Interviewer: What is the starting design, and how does it sit? The target is a PTS EIIA type-1 domain-containing protein from Lactiplantibacillus fabifermentans.

Target sequence: MATITKLKIVAPVSGQLDLATADPTWMGVVITPANGNLVAPVTGRVVAAKQATASLTVQVAWGWTVTLRLCGLVQPLTSTDYELLVRVGQDVKVGQVLAALDLVALQHINPQIQLQVRVQATGTALTLNATPAYVRVDTLALTVQSV

Starting 70-residue minibinder: MSAEELARLRDALGRRIYQRYKDELYEVLARVGPSPELFDSLVAFLMSEGYSFDEAENAADVFYEELAKQ

Here is the predicted structure of the unmutated complex.
Amino acid sequence: MATITKLKIVAPVSGQLDLATADPTWMGVVITPANGNLVAPVTGRVVAAKQATASLTVQVAWGWTVTLRLCGLVQPLTSTDYELLVRVGQDVKVGQVLAALDLVALQHINPQIQLQVRVQATGTALTLNATPAYVRVDTLALTVQSV
Amino acid sequence: MSAEELARLRDALGRRIYQRYKDELYEVLARVGPSPELFDSLVAFLMSEGYSFDEAENAADVFYEELAKQ
């Protein structure tokens, strides 16, 4: 696994990207999804994939992870609502489809569902560069740098 | 430690926290109900017990996984 100081992250879904303003416990952005095919935001290895809570974590480099998590779920997801197409230990390439959401069904229950795109790096402070905007899946959404 | 080893350790810890607090987590469910606020309420409870945000989320993920089996 490589060591890095800068990371480019593509949008895992199309939608409105906003800065995460209400929760100081993680670094990243939120996207209000417009489509249900989640793609890998980075090239790396899947280290967590949780069906019931729609949480996926990809390790990009030594000590660096990117996590995708749906927030606003009313109840645990089943494979009908959220189908994982990858599993822990699998290598993925940026833009590769990781999961399929029945977004219409989920938004019918809660129209305020958002996808969190979180970046975590062990032992270093991070600077996040992102601008609120509508983003298209598999296009550059944000960059993160170690200080 | 490899990414796979780290993932296994995180899962094992999340399952232990879940088992230790299972009754209290079900009490949160009884109070809050199935709602958009449930997951965050579980995390908040576990953090009030002294766990980190990551540890609390892992255990809440296990709780949801167990609910999905029912």
């Amino acid at each position: 696994m490589a060591t890095i100081t800068k990371l480019k992250i593509v949008a895992p879904v199309s939608g409105q990207l906003d800065l995460a303003t209400a929760d100081p416990t993680w670094m990243g952005v939120v996207i209000t999804p417009a489509n249900g095919n989640l793609v890998a935001p980075v090239t790396g290895r899947v280290v967590a994939a949780k069906q019931a809570t729609a949480s996926l974590t990809v390790q990009v480099a030594w000590g660096w992870t990117v996590t995708l998590r749906l927030c606003g779920l009313v109840q645990p997801l089943t494979s009908t609502d959220y189908e994982l197409l990858v599993r822990v230990g699998q290598d993925v390439k940026v833009g590769q489809v990781l999961a399929a959401l029945d977004l219409v069904a989920l938004q019918h229950i809660n129209p305020q569902i958002q996808l969190q795109v979180r970046v975590q790096a062990t032992g270093t402070a991070l600077t996040l560069n992102a601008t609120p905007a509508y983003v298209r899946v598999d296009t550059l959404a944000l960059t993160v740098q170690s200080v | 430690m490899s990414a796979e080893e780290l993932a296994r350790l995180r899962d094992a810890l999340g399952r232990r926290i879940y088992q230790r607090y299972k009754d209290e987590l079900y009490e949160v469910l009884a109070r809050v109900g199935p709602s958009p606020e449930l997951f965050d309420s579980l995390v908040a409870f576990l953090m009030s017990e002294g766990y980190s945000f990551d540890e609390a989320e892992n255990a809440a993920d296990v709780f949801y996984e167990e609910l999905a089996k029912q």

Designer: All structures and binding outcomes here are computational estimates, and none has been measured. The binder's third helix lays F53, E57, D61, Y64 and L67 across the target, from W26 and R118 past R69 to P76. The binder's loop at S35 and P36 meets target V74, and its first helix touches target V47 and G89.

Interviewer: Are G14→A and P34→Y together expected to increase affinity?

Designer: Yes, a large increase is expected, and this design becomes the baseline. In the binder's loop, P34 only grazes target V74, whereas Y34 packs against target Q75 and P76, a plausible fit for a flat ring. Binder N58 also gains a hydrogen bond to target K50. Position 14 makes no steady contact either way, but alanine may stabilize the first helix, so the credit cannot be divided.

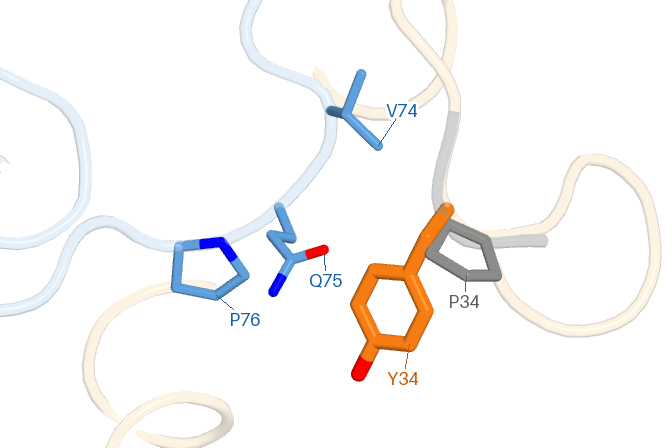
P34→Y beside target V74, Q75 and P76, with the old side chain gray, the new one orange and target residues blue. Dashes in these pictures mark polar contacts in a single prediction; some don't hold up in repeat predictions, and the text doesn't count them.

Interviewer: Is the design with Y34→R and A59→V worse at binding than the baseline?

Designer: Yes, it is predicted to be far worse. Arginine only brushes the target loop that tyrosine packs against, and binder S35 loses its backbone hydrogen bond to target V74. Position 59, in the third helix, has no steady contact before or after, so I suspect the lost ring.

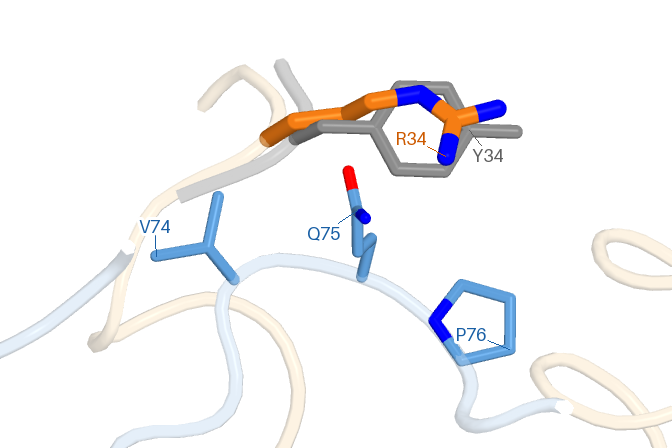
Y34→R beside target V74, Q75 and P76.

Interviewer: What happens to affinity with F53→L and E57→W?

Designer: Predicted affinity falls sharply, and no reliable bound arrangement emerges. In the baseline, binder F53 packs against target T25, W26 and R118, while E57 forms salt bridges with target R69 and R118. Leucine lacks the aromatic face and tryptophan lacks the charge, and either could matter.

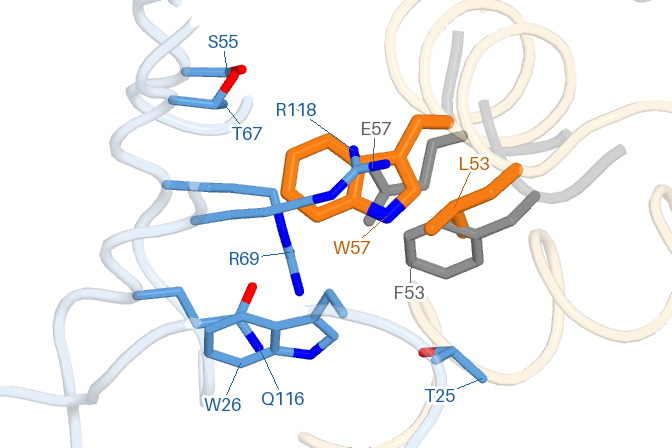
F53→L and E57→W near target T25, W26, R69 and R118.

Interviewer: Should the pair P36→F and E57→D be avoided?

Designer: Yes, predicted binding drops steeply, leaving the binder's placement uncertain. Binder P36 fits against target G72 and V74, where phenylalanine may be too bulky. Aspartate keeps the charge of E57 but is one carbon shorter, and may not reach both target arginines.

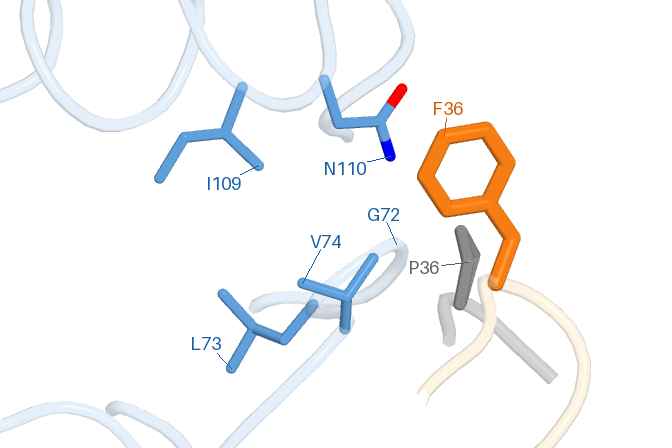
P36→F near target G72, L73 and V74.

Interviewer: Are N58→L and L67→F expected to increase affinity?

Designer: No, a large decrease is expected, with no trustworthy complex to inspect. Leucine cannot make the hydrogen bond from binder N58 to target K50. At the end of the third helix, phenylalanine may fit less well than L67 against target P76. Neither cause is established.

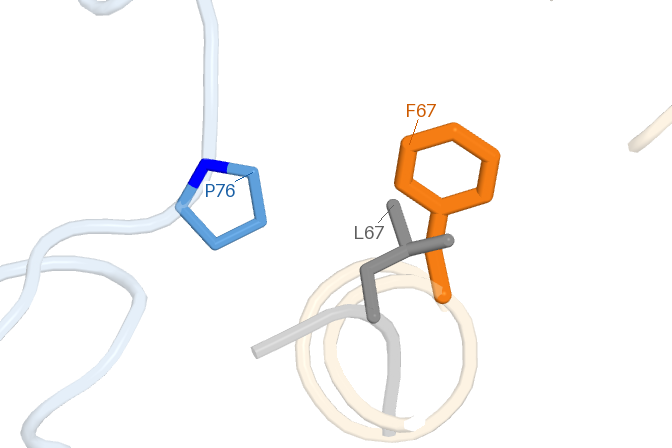
L67→F beside target P76.

Interviewer: Does the design with D61→E and E65→P bind worse than the baseline?

Designer: Yes, far worse in the prediction, and it finds no dependable position. Binder D61 forms salt bridges with target K50 and R69 and a hydrogen bond to target T53, a network that a longer side chain could upset. Binder E65 hardly meets target A52, but proline there probably distorts the helix.

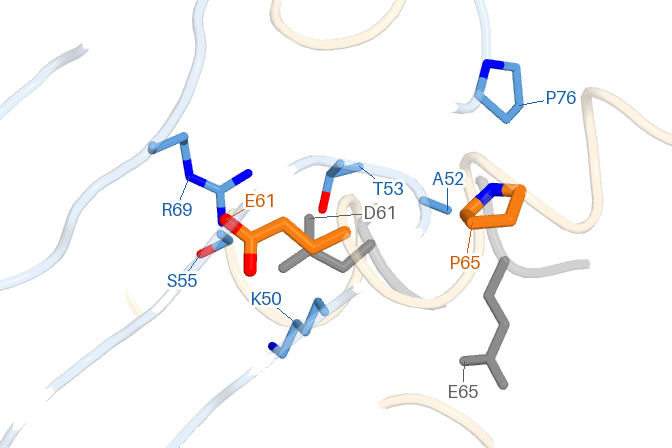
D61→E and E65→P laid onto the earlier design's pose, near target K50, A52, T53 and R69.

Interviewer: What do D54→S and N58→W do to affinity?

Designer: Predicted affinity rises, and both substitutions join the baseline. The contacts do not readily explain it. These third-helix positions give up hydrogen bonds to target Q120 and K50 respectively, and neither new side chain makes steady contact. Binder D61 also loses its salt bridge to target K50, while binder A7 gains packing on target V88. Those polar contacts appear dispensable.

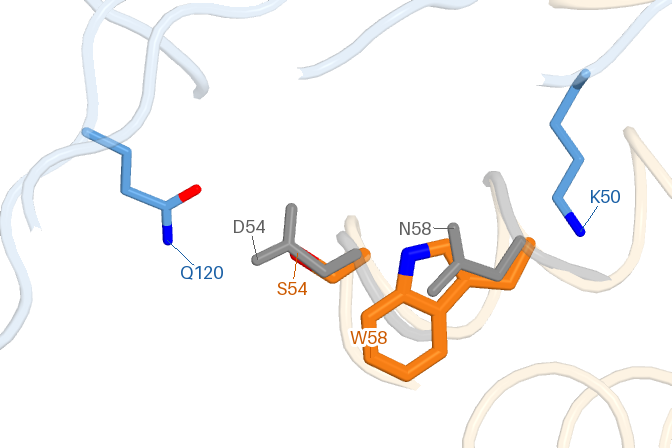
D54→S and N58→W near target Q120 and K50.

Interviewer: Should Y34→R with W58→N be avoided?

Designer: Yes, modelled binding drops. Arginine again only skims target V74, Q75 and P76, and the backbone hydrogen bond from binder S35 disappears. The restored N58 just grazes target K50. Binder D61 regains its salt bridge to that lysine, but this does not rescue the design.

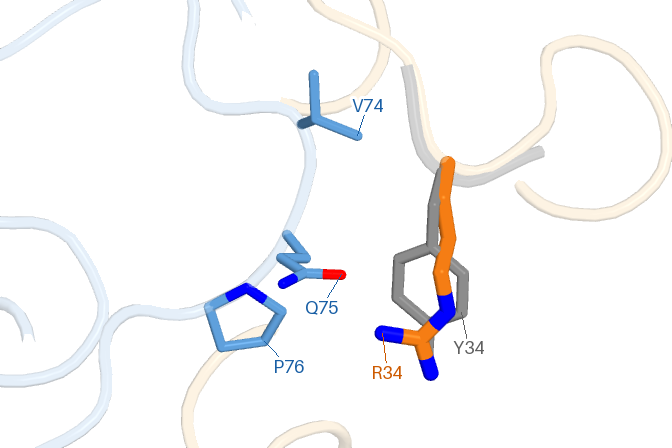
Y34→R next to target V74, Q75 and P76.

Interviewer: Are F53→M and E57→M expected to raise affinity?

Designer: No, a large decrease is expected, without a credible binding position. Methionine is flexible and neutral, so it presumably replaces neither the ring against target W26 nor the charge facing target R69 and R118.

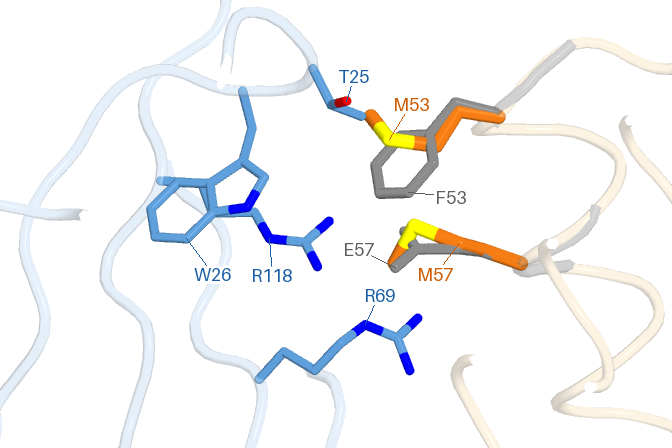
F53→M and E57→M laid onto the earlier design's pose, near target T25, W26, R69 and R118.

Interviewer: Is the design with A12→R and A59→V a worse binder than the baseline?

Designer: No, they are predicted to be comparable, and the baseline stays. Neither position, in the binder's first and third helices, makes steady target contact before or after. That V59 is tolerated here strengthens the case against Y34→R in their earlier pairing.

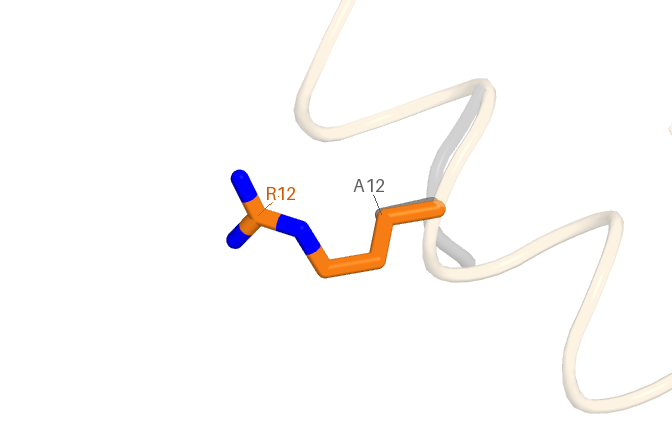
A12→R, with no target residue close enough to be drawn.

Interviewer: What happens to affinity when F53→R and D61→E are introduced?

Designer: Computed affinity falls a long way. Binder R53 packs against and hydrogen bonds to target T25, but loses target W26 and R118, the latter perhaps through charge repulsion. Binder E61 still packs on target T53, but exchanges the hydrogen bond there for one to target S55 and loses the salt bridge to target R69. Binder E65 gains a salt bridge to target K50, though binder R15 also comes near that like charge.

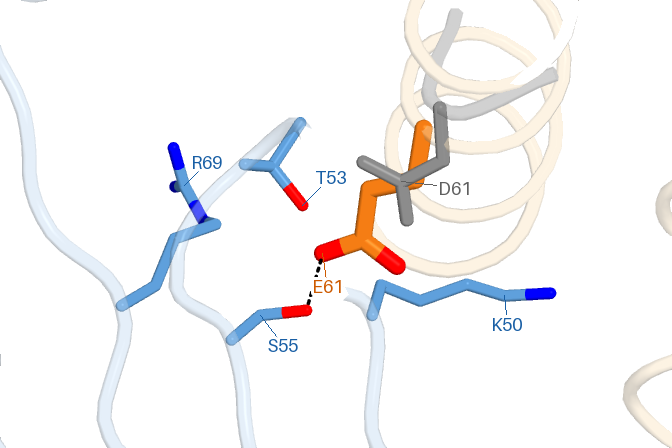
D61→E among target K50, T53, S55 and R69.

Interviewer: Should E57→A with E65→M be avoided?

Designer: Yes, predicted binding drops heavily, and the complex is too uncertain to read. Alanine cannot form salt bridges with target R69 and R118. Since binder E65 makes only glancing contact with target A52, losing E57 is the likelier cause.

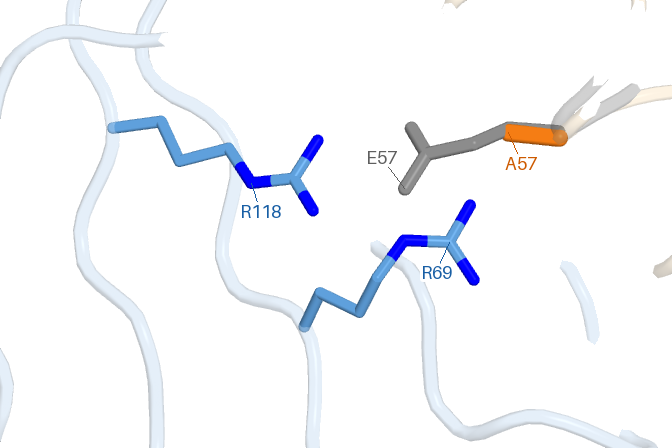
E57→A laid onto the earlier design's pose, facing target R69 and R118.

Interviewer: Are Y34→R and D61→L expected to increase affinity?

Designer: No, a large decrease is expected, with no settled placement. The ring against target Q75 and P76 goes. Leucine, though close to aspartate in shape, can neither hydrogen bond to target T53 nor balance the charge of target R69.

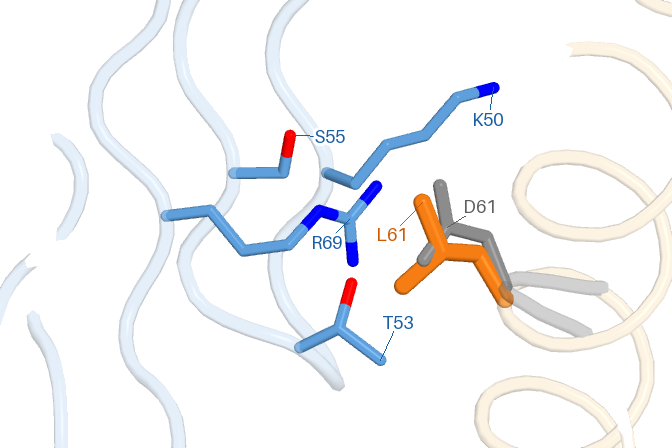
D61→L laid onto the earlier design's pose, among target K50, T53, S55 and R69.

Interviewer: Is the design with P36→Y and Y64→S worse than the baseline?

Designer: Yes, predicted binding is much worse, and no convincing complex forms. Tyrosine may crowd target G72 and V74, where proline fits compactly. Serine is probably too small to cover target T53, Q75 and P76 as binder Y64 does.

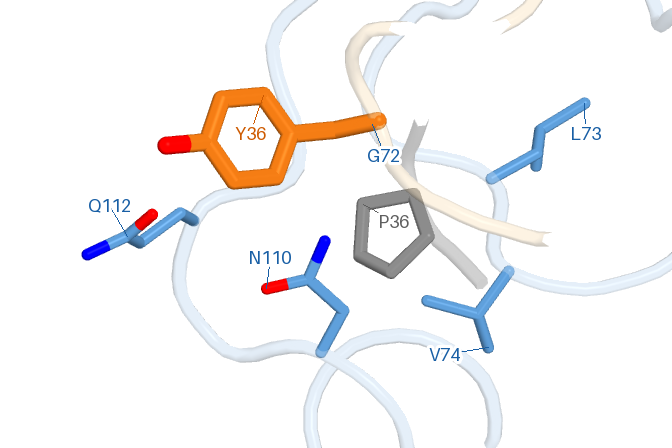
P36→Y near target G72, L73 and V74.

Interviewer: How does affinity respond to R10→L and F53→E?

Designer: Modelled affinity falls steeply. In the first helix, leucine loses the hydrogen bond from R10 to the backbone of target V47. Binder E53 hydrogen bonds to target T25 but gives up the ring's packing, and binder E57 loses its salt bridge to target R69. New packing of binder W58 on target A48 and K50 does not compensate.

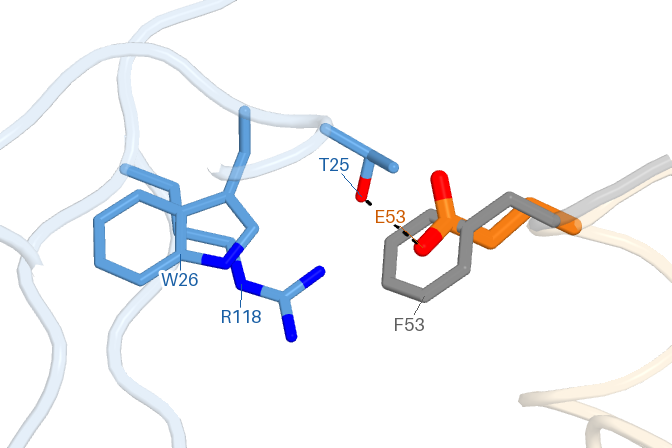
F53→E near target T25, W26 and R118.

Interviewer: Should A3→E with Y34→N be avoided?

Designer: Yes, predicted binding drops greatly, and the binder's position is unresolved. Binder A3 lightly touches target R45, V46, V47, V88 and G89, a mostly nonpolar patch that may not accommodate glutamate. Asparagine likely offers target Q75 and P76 less surface than tyrosine.

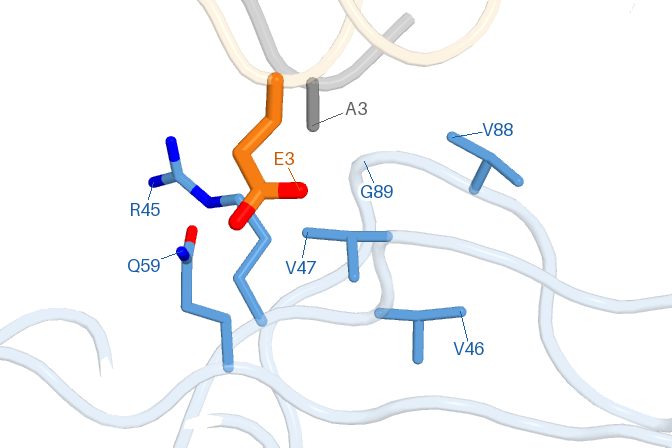
A3→E laid onto the earlier design's pose, near target R45, V46, V47, V88 and G89.

Interviewer: Are Y34→M and F53→I expected to increase affinity?

Designer: No, a large decrease is expected. Binder M34 keeps the packing on target Q75 and P76, but I53 reaches only target T25, losing W26 and R118. That points toward position 53, although methionine is not cleared.

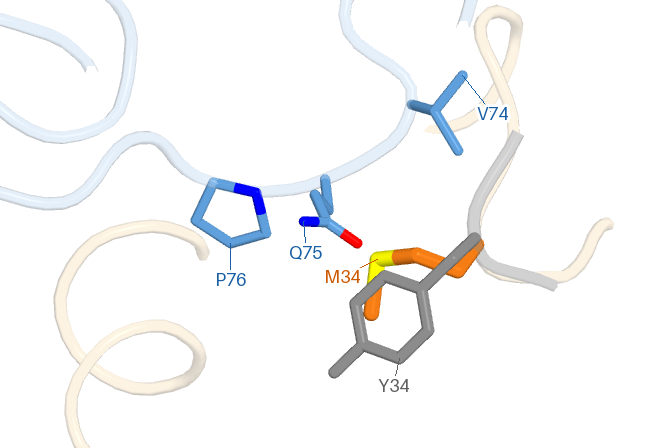
Y34→M beside target V74, Q75 and P76.

Interviewer: Which design is best overall?

Designer: The one carrying G14→A, P34→Y, D54→S and N58→W. It is predicted to bind far better than the start, with a confidently modelled interface.

Final sequence: MSAEELARLRDALARRIYQRYKDELYEVLARVGYSPELFDSLVAFLMSEGYSFSEAEWAADVFYEELAKQ

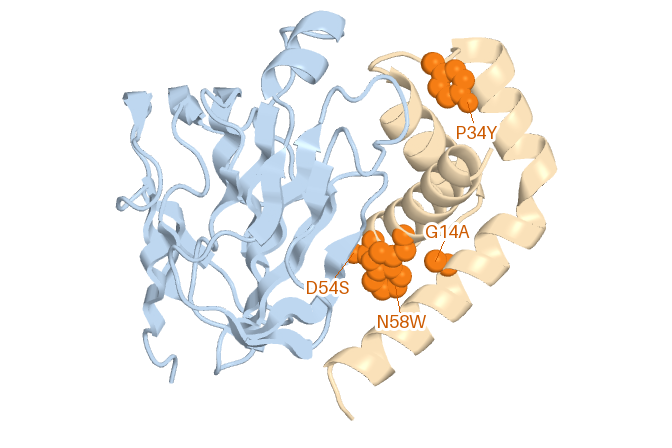
The whole final complex, with the target pale blue, the binder pale orange and side chains that differ from the start as orange spheres.

Interviewer: So what does this target want from a binder?

Designer: The predictions favor aromatic packing on either side of an acidic center. Binder F53 covers target T25, W26 and R118, while binder Y34 and Y64 cover target Q75 and P76, with binder L67 alongside. Between them, the favored acids are glutamate at binder position 57, reaching target R69 and R118, and the shorter aspartate at 61, meeting target T53 and R69. In the binder's loop, a compact P36 and the backbone of S35 hold target V74, and binder R10 reaches the backbone of target V47.

The predictions argue against replacing those rings, neutralizing or resizing those acids, enlarging P36, or putting proline in the third helix. Binder positions 12 and 59 look tolerant, and hydrogen bonds from 54 and 58 look unnecessary. Because substitutions come in pairs, each preference at a single position remains an inference.